Engineer: The site on ribosomal protein L11 methyltransferase mixes exposed aromatic rings with acidic side chains. How does a nanobody cover the greasy parts while accommodating the charges?

The target is MSHIAITIQAAGDQAELLIAELAEAGYEGFEEQETTLVAFIPEADFNEAILNELLTANGIAYTQERIAQQNWNALWESNFQPVQVDDFCGIRANFHPPFDPKPAFEIEITPKMAFGTGHHATTSSVIRLMREIDFKGKRVFDFGTGTGILAILAEMMGASVVDAIDYDEWAVNNTIENIGANHMERVKVWQADNLTGISEKYDILLANINCNVLLHYMADMRRLLSPGGILLLSGIMPSDEQQILAAAIPQGFDLQQKIEKDNWLALQFGVQ

The starting nanobody, numbered sequentially along its chain, is EVQLVESGGGLVQAGGSLRLSCVASGIWNTIHATAWYRQPPGNERDWVATIAHLWTGDADSVKGRFTVSRDNAKNTLYLQMNSLEPEDTATYYCWDITSGIWGQGTLVTVSS

Predicted structure:
């Protein structure tokens, strides 16, 4: 649906009053800037006479611009950028062309969740850490699986068991779809908001989740790891590093590797 | 990093109005598009409205009743909800399309 964008010379209290009046006249969106107000209306609903009555009668200057039709699905899809880690791993949506040249591992996701720029940096950094680890025959746990990308890659790399959780049912359902799309057979995903019911031990633990969750569950993550196990974590910024280390080291984690990319941090810990 | 915090939810009678706010912290000027979604109890998260550079849109179910706005000086996204119906009952989330960051949500309950 095409829109008309009206740029009005108004700000502050005047802009707030105009928003109320223009909303009553069918305007659907507003952007307040420092000296101007931008208002949006469907072209089919645009009535210049009404606009002139509201603005010209009060001596308020404006300009108008027709905005080319776009739909939300196209805008949504345009923000999914493929993630590529050298010739090792590529992640794309089902509407992207296959990678050429083909990476060692290619993962297709069904786009039901946002995959923003922060997710590109943390996901690619964890994948770079995973590249240097032997997954063959390993038991893997993915804490906060999101779209399931890391769990799927772990199976592709030869993991014998991959267990994954997320607290968000929407994420769990999306992971189930992505498991199917990539023909995975060894990934099990379920909804859970804590680690207390898990008695299994794992060789590798993946946690691309926010700092507060990492801090809260640090002891539980140590408990889940077998001797010689590895923890890969991300979803944190360089400013979080010291707080994470202060929580991890007392639990027996020793820092082995660190990747910083685009102001995001990924850390690899070992245990004895 | 961008953090998003929604507020303004609550209990309202059918036909009433609410105004939701979403305050962004961090480097918000890098946000190209921001959106409101809602998740009715036991259902999937549905798109409500988006405001972006040179684009705005809303779902047919809320057309004419909801207005999205953004105040760049206050780093705040708003959703003005009028003529509320029981079917509008949901947790409302704001979302930054560029970073992929979601807010924690604010509950809106519309009683008949």
């Amino acid at each position: 649906m095409s829109h008309i964008a009206i740029t009005i010379q108004a700000a502050g209290d005047q802009a707030e009053l105009l928003i109320a009046e223009l909303a009553e006249a069918g305007y659907e969106g507003f952007e307040e800037q420092e000296t101007t107000l931008v208002a949006f209306i469907p072209e089919a609903d645009f009535n210049e006479a009404i606009l002139n009555e509201l603005l010209t009668a009060n001596g308020i200057a404006y300009t108008q611009e027709r905005i080319a039709q776009q739909n939300w699905n196209a805008l949504w899809e345009s923000n999914f950028q493929p993630v590529q880690v050298d010739d090792f791993c590529g992640i794309r949506a089902n509407f992207h062309p296959p990678f050429d040249p083909k990476p060692a591992f290619e993962i297709e996701i069904t786009p039901k969740m946002a995959f923003g720029t922060g997710h590109h940096a943390t996901t690619s950094s964890v994948i770079r850490l995973m590249r240097e680890i032997d997954f063959k025959g390993k038991r893997v746990f993915d804490f906060g699986t999101g779209t399931g990308i890391l769990a799927i890659l772990a199976e592709m790399m030869g993991a014998s068991v991959v267990d994954a959780i997320d607290y968000d049912e929407w994420a769990v359902n999306n992971t189930i779809e992505n498991i199917g799309a990539n023909h995975m057979e060894r990934v099990k995903v379920w909804q859970a908001d804590n680690l207390t019911g898990i008695s299994e031990k794992y060789d590798i633990l993946l946690a691309n989740i926010n700092c507060n969750v990492l801090l809260h569950y640090m002891a539980d993550m140590r408990r889940l790891l077998s001797p010689g196990g590895i923890l890969l974590l991300s979803g944190i910024m360089p400013s979080d590093e010291q707080q994470i280390l202060a929580a991890a080291i007392p639990q027996g984690f020793d820092l082995q590797q660190k990747i910083e990319k685009d102001n995001w941090l990924a850390l690899q810990f070992g245990v004895q | 990093e961008v953090q998003l915090v929604e507020s303004g939810g609550g209990l309202v009678q059918a036909g009433g109005s609410l105004r939701l706010s979403c305050v962004a912290s961090g480097i918000w000027n890098t946000i190209h598009a921001t959106a409101w979604y809602r998740q009715p109890p036991g259902n999937e998260r549905d798109w409500v409205a988006t405001i972006a550079h040179l684009w705005t849109g809303d779902a047919d179910s809320v057309k004419g009743r909801f207005t999205v706005s953004r105040d760049n000086a206050k780093n705040t996204l708003y959703l003005q909800m009028n003529s509320l119906e029981p079917e509008d009952t949901a947790t409302y989330y704001c979302w930054d399309i560029t970073s992929g960051i979601w807010g924690q949500g604010t509950l809106v309950t519309v009683s008949s």

Analyst: Every structure and outcome here is computed, and none comes from a binding measurement. Initially, the binder's framework residues V68, R70 and N72 form backbone hydrogen bonds with the target strand from E28 to E32. Several binder side chains, including Y37, W47, W55, W95 and I97, gather around the target's helical W72.

Engineer: The first candidate is D58L in CDR2, where the binder's aspartate lies near the target's E28. What happens?

Analyst: The modelled interface improves, and this becomes the working design. Leucine packs against E28, probably helping by removing repulsion between negative charges. The pose also shifts, moving the binder's Y37 from the target's W72 to M113.

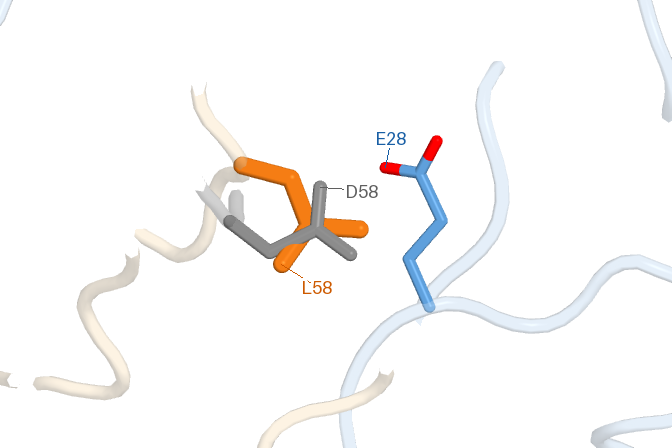
D58L beside the target's E28, with the old side chain gray, the new one orange and target residues blue. The close-ups each come from a single predicted structure, whose polar contacts are dashed; the text counts only contacts that most of the models share.

Engineer: What about I27T, T56W and T98L? I27 in CDR1 has no stable contact, T56 in CDR2 rests on the target's F40, and T98 in CDR3 makes a backbone hydrogen bond with the target's T117.

Analyst: The calculation disfavors them. No reliable pose emerges, so there are no contacts to interpret. Tryptophan may be too large at 56, but any of the three could be responsible.

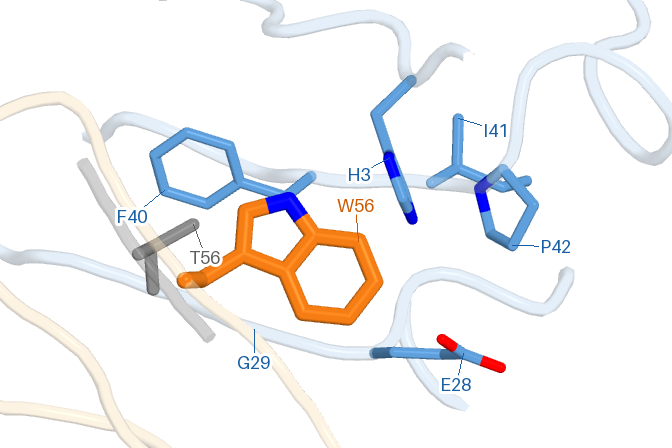
T56W with the target's H3, E28, G29 and F40.

Engineer: Suppose we take I51F, L58Y and W95F. I51 in CDR2 touches the target's G29, F30 and F40, L58 touches its E28, and W95 in CDR3 touches its M113.

Analyst: This candidate is predicted to bind much more weakly, and its placement is uncertain. A rigid ring at 51 might crowd the target strand, though the mutations cannot be separated.

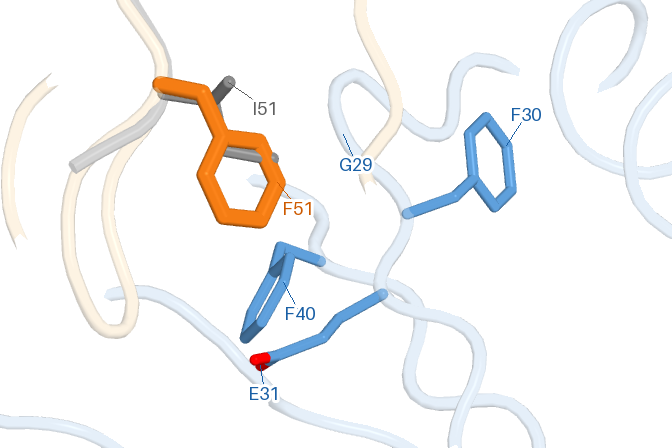
I51F with the target's G29, F30, E31 and F40.

Engineer: How about I51L and L58F at those same sites, plus I97M in CDR3, where isoleucine lies against the target's W72?

Analyst: The prediction hardly moves. L51 keeps only the target's F40, F58 still covers E28, and M97 reaches N79 as well as W72. A ring evidently can fit at 58, at least in this combination.

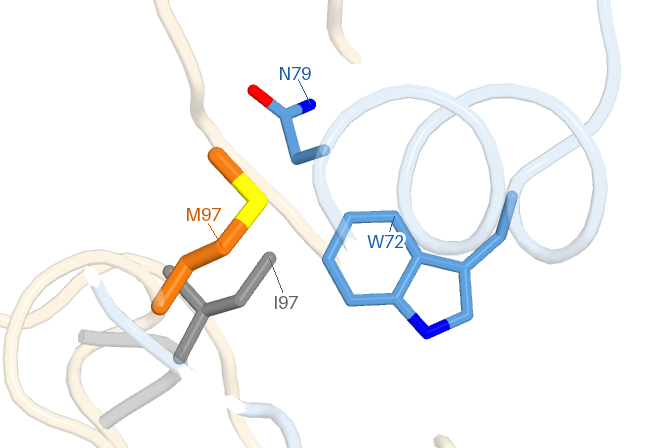
I97M with the target's W72 and N79.

Engineer: And N29Y, W95L and I97F? N29 in CDR1 has no lasting partner, while W95 and I97 meet the target's M113 and W72, respectively.

Analyst: The calculation has no real preference. Y29 stays unengaged, L95 meets the target's A114, and F97 meets N79 and A114. These hydrophobic replacements seem to trade one patch for another.

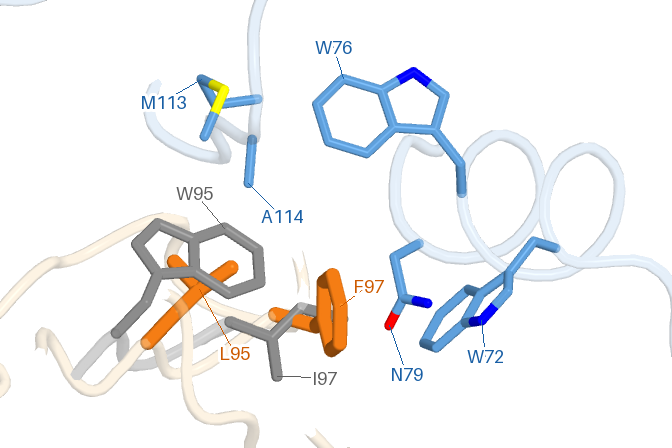
I97F and W95L with the target's W72, W76, N79, M113 and A114.

Engineer: Does T50F alone change anything? That CDR2 threonine sits against the target's W72.

Analyst: The modelled interface is about as good as before. Phenylalanine also touches W72, but the pose shifts and the binder's Y37 leaves the target's M113, perhaps offsetting any benefit from the ring.

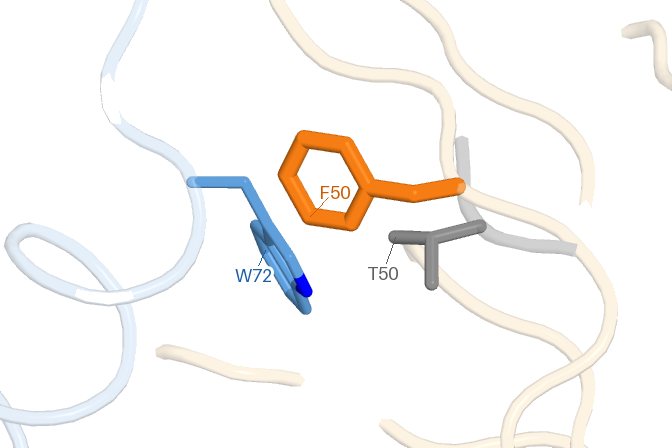
T50F with the target's W72.

Engineer: What does I51L do by itself, given isoleucine's contacts with the target's G29, F30 and F40?

Analyst: Predicted binding is essentially unchanged. In a shifted pose, leucine retains only F40, suggesting that the other contacts are dispensable for this side chain.

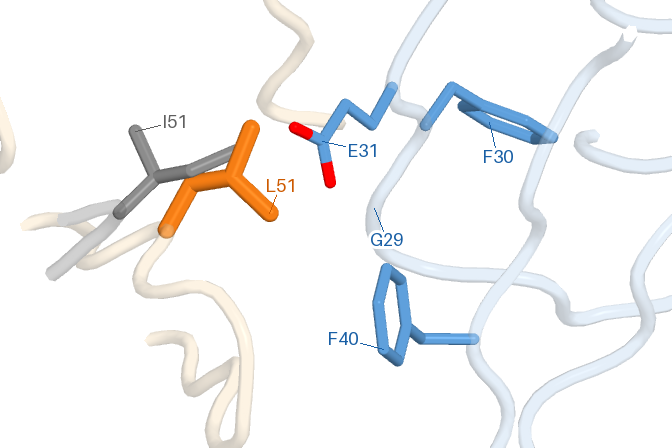
I51L with the target's G29, F30, E31 and F40.

Engineer: Consider I27T, L54I and T56R. I27 lacks a steady partner, L54 in CDR2 grazes the target's I67 and Q70, and T56 leans on its F40.

Analyst: The set is disfavored by the calculation, which settles on no dependable pose. Both candidates containing I27T lose ground, but both also put a large residue at 56, so the cause stays open.

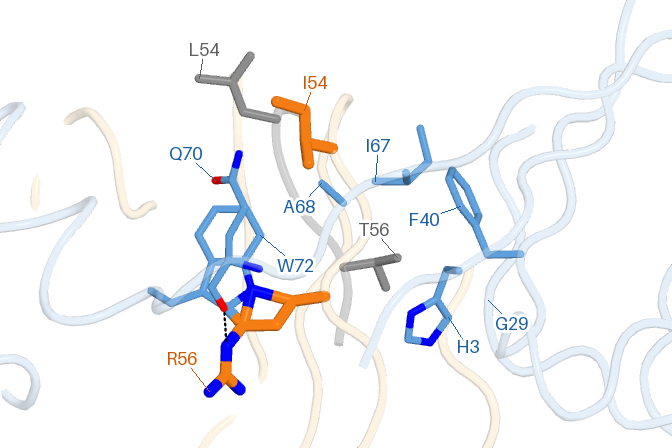
T56R and L54I with the target's H3, F40, I67 and Q70.

Engineer: Where do W28N, W95F and S99H lead? W28 in CDR1 has no consistent contact, W95 touches the target's M113, and S99 in CDR3 brushes its G116.

Analyst: They leave the prediction about level. The pose shifts, with F95 against the target's M113 and A114, N28 skimming D262, and H99 skimming G116 through G118. W95F is tolerated here, so it probably does not explain the earlier large drop by itself.

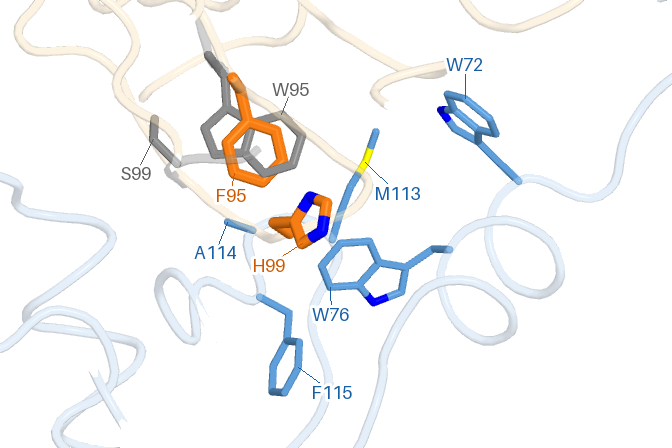
W95F and S99H with the target's W72, W76, M113, A114 and F115.

Engineer: Now take W28D, T56L and G100N. W28 is unengaged, T56 touches the target's F40, and G100 in CDR3 just reaches its G116.

Analyst: This candidate is predicted to bind more tightly, and all three mutations enter the working design. L56 spreads over the target's H3, E28, G29 and F40. D28 finds no steady partner, and N100 lightly touches A114 through T117. As the pose shifts, the binder's A35 and Y37 return to the target's W72, Y37 through a hydrogen bond. Leucine's broader nonpolar coverage is a plausible cause, though it is not isolated.

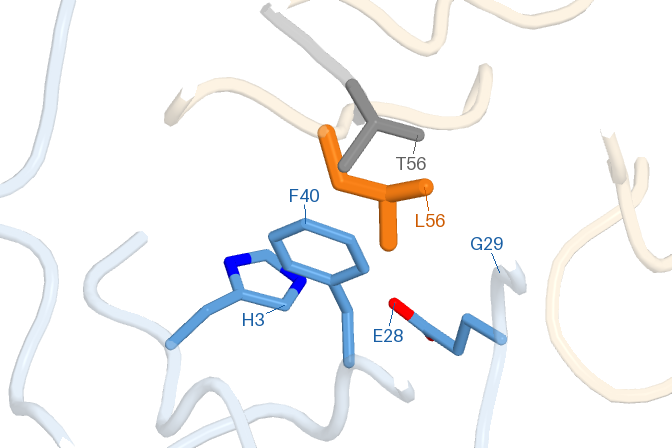
T56L with the target's H3, E28, G29 and F40.

Engineer: What follows from I97E? In this working design, the isoleucine nestles among the target's W72, L75, W76 and N79.

Analyst: The modelled interface deteriorates. Glutamate only grazes the target's N79 and F115, and the binder's A35, Y37 and W95 lose interactions with the target's W72. This largely hydrophobic helical surface probably cannot compensate a carboxylate for giving up its water.

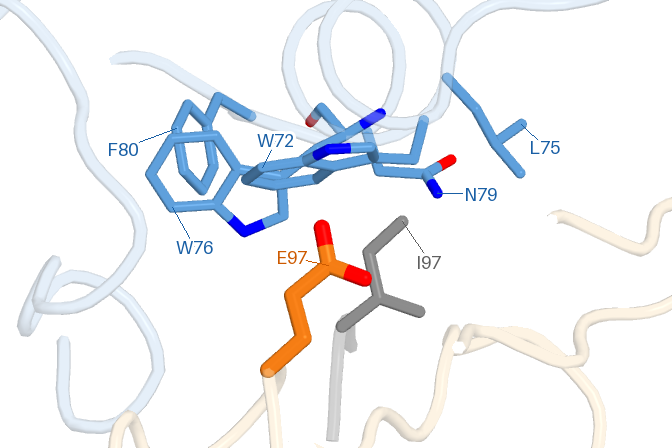
I97E with the target's W72, L75, W76, N79 and F80.

Engineer: How do A35V, L56I and T98N fare? A35 in CDR1 touches the target's W72, L56 covers its H3, E28, G29 and F40, and T98 brushes its N79.

Analyst: They are neither favored nor disfavored. V35 keeps the target's W72, I56 keeps H3 and F40, and N98 skims N79 and G116. Such modest changes appear to preserve the packing that matters.

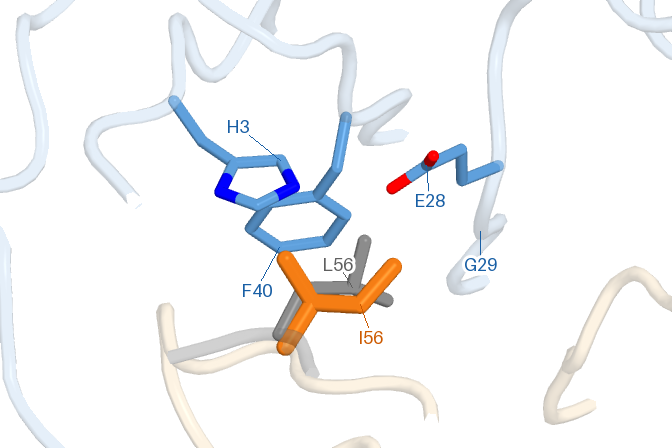
L56I with the target's H3, E28, G29 and F40.

Engineer: And L56F alone, where leucine spans the target's H3, E28, G29 and F40?

Analyst: Predicted binding holds steady. The pose shifts, but phenylalanine touches the same residues. There seems to be room for a ring without any reward for its size.

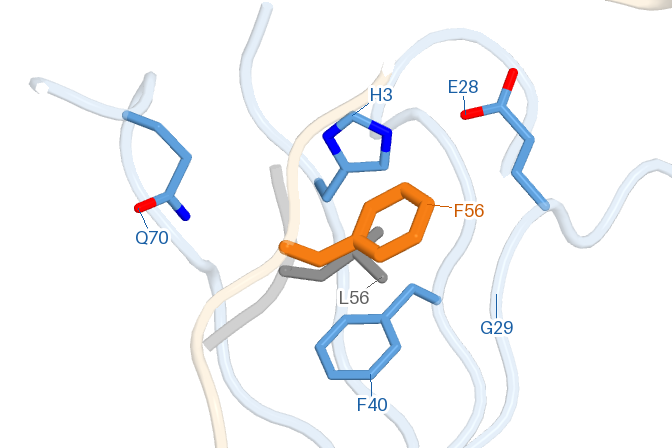
L56F with the target's H3, E28, G29 and F40.

Engineer: What of T50N, L58I and I101V? T50 meets the target's W72, L58 meets its E28, and I101 in CDR3 has no regular partner.

Analyst: The result is comparable to the working design. N50 and I58 keep those partners, V101 brushes the target's G116, and the binder's W55 slips off the target's W72. Isoleucine presumably serves at 58 because it too is uncharged.

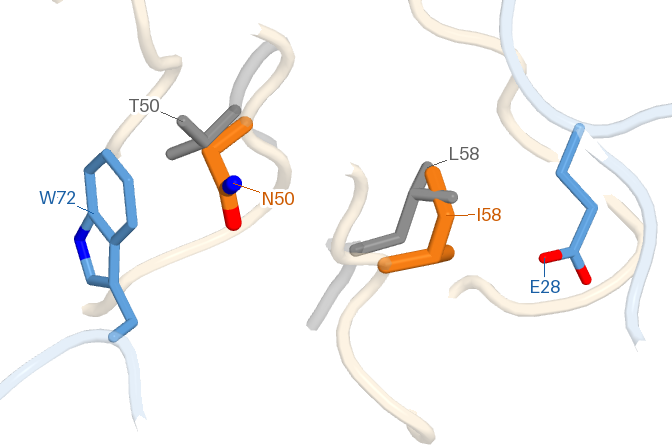
T50N and L58I with the target's E28 and W72.

Engineer: Then there are W55I, L56F and T98Y. W55 in CDR2 hydrogen-bonds to the backbone of the target's Q70 and touches Q70, W72 and L75. L56 covers its H3, E28, G29 and F40, and T98 hardly reaches its N79.

Analyst: The calculation favors this candidate, and all three mutations are kept. I55 sits against the target's W72 and A114, F56 keeps leucine's partners, and Y98 reaches F80, P111 and K112. In the shifted pose, the binder's H53 hydrogen-bonds to the target's D168 and touches W170, while the binder's R45 loses its salt bridge to D168. Since L56F alone is neutral, the gain probably involves W55I, T98Y or the combination.

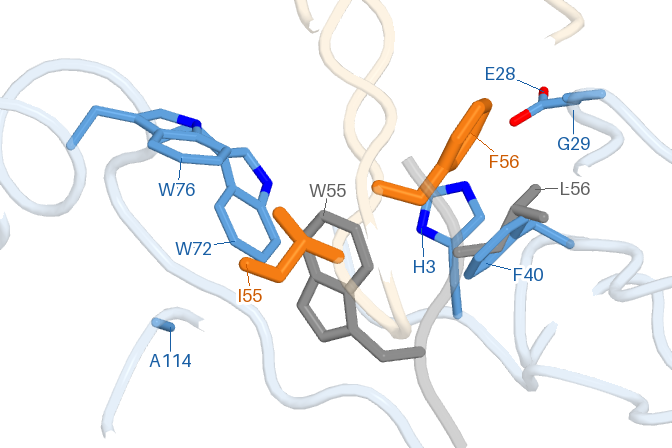
L56F and W55I with the target's H3, E28, G29, F40, W72 and A114.

Engineer: Which design comes out best overall?

Analyst: That last one, carrying W28D, W55I, T56F, D58L, T98Y and G100N. It is predicted to bind far more tightly than the start, with moderate confidence in its interface.

Its sequence is EVQLVESGGGLVQAGGSLRLSCVASGIDNTIHATAWYRQPPGNERDWVATIAHLIFGLADSVKGRFTVSRDNAKNTLYLQMNSLEPEDTATYYCWDIYSNIWGQGTLVTVSS

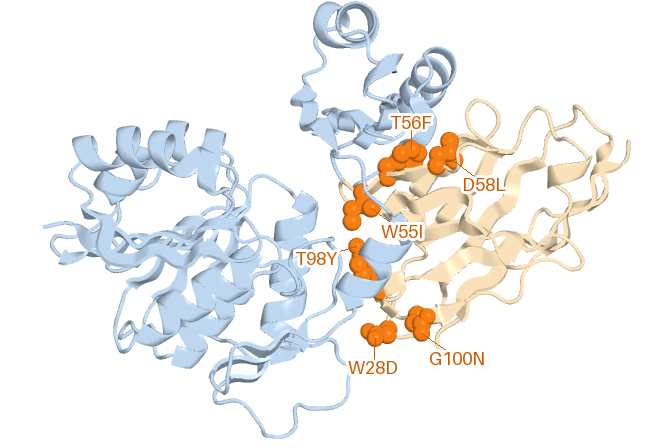
The final complex, with the target pale blue, the binder pale orange and side chains that differ from the start as orange spheres.

Engineer: So what does this target want from a binder?

Analyst: The predictions favor a framework that pairs, through V68, R70 and N72, with the target's E28 to E32 strand, flanked by hydrophobic packing. That means an aliphatic residue at binder position 51 and leucine, isoleucine or phenylalanine at 56, both against the target's F40, with an uncharged residue at 58 beside its E28. On the helical side, the binder's W47 and I55 cover the target's W72, and I97 covers its W76. Tyrosine at 98 and histidine at 53 extend the interface toward the target's F80 and D168, though neither's contribution is isolated.

The clearest things to avoid are acidic side chains at binder positions 58 and 97. Phenylalanine at 51 and tryptophan or arginine at 56 also deserve caution, but they appear only in disfavored combinations.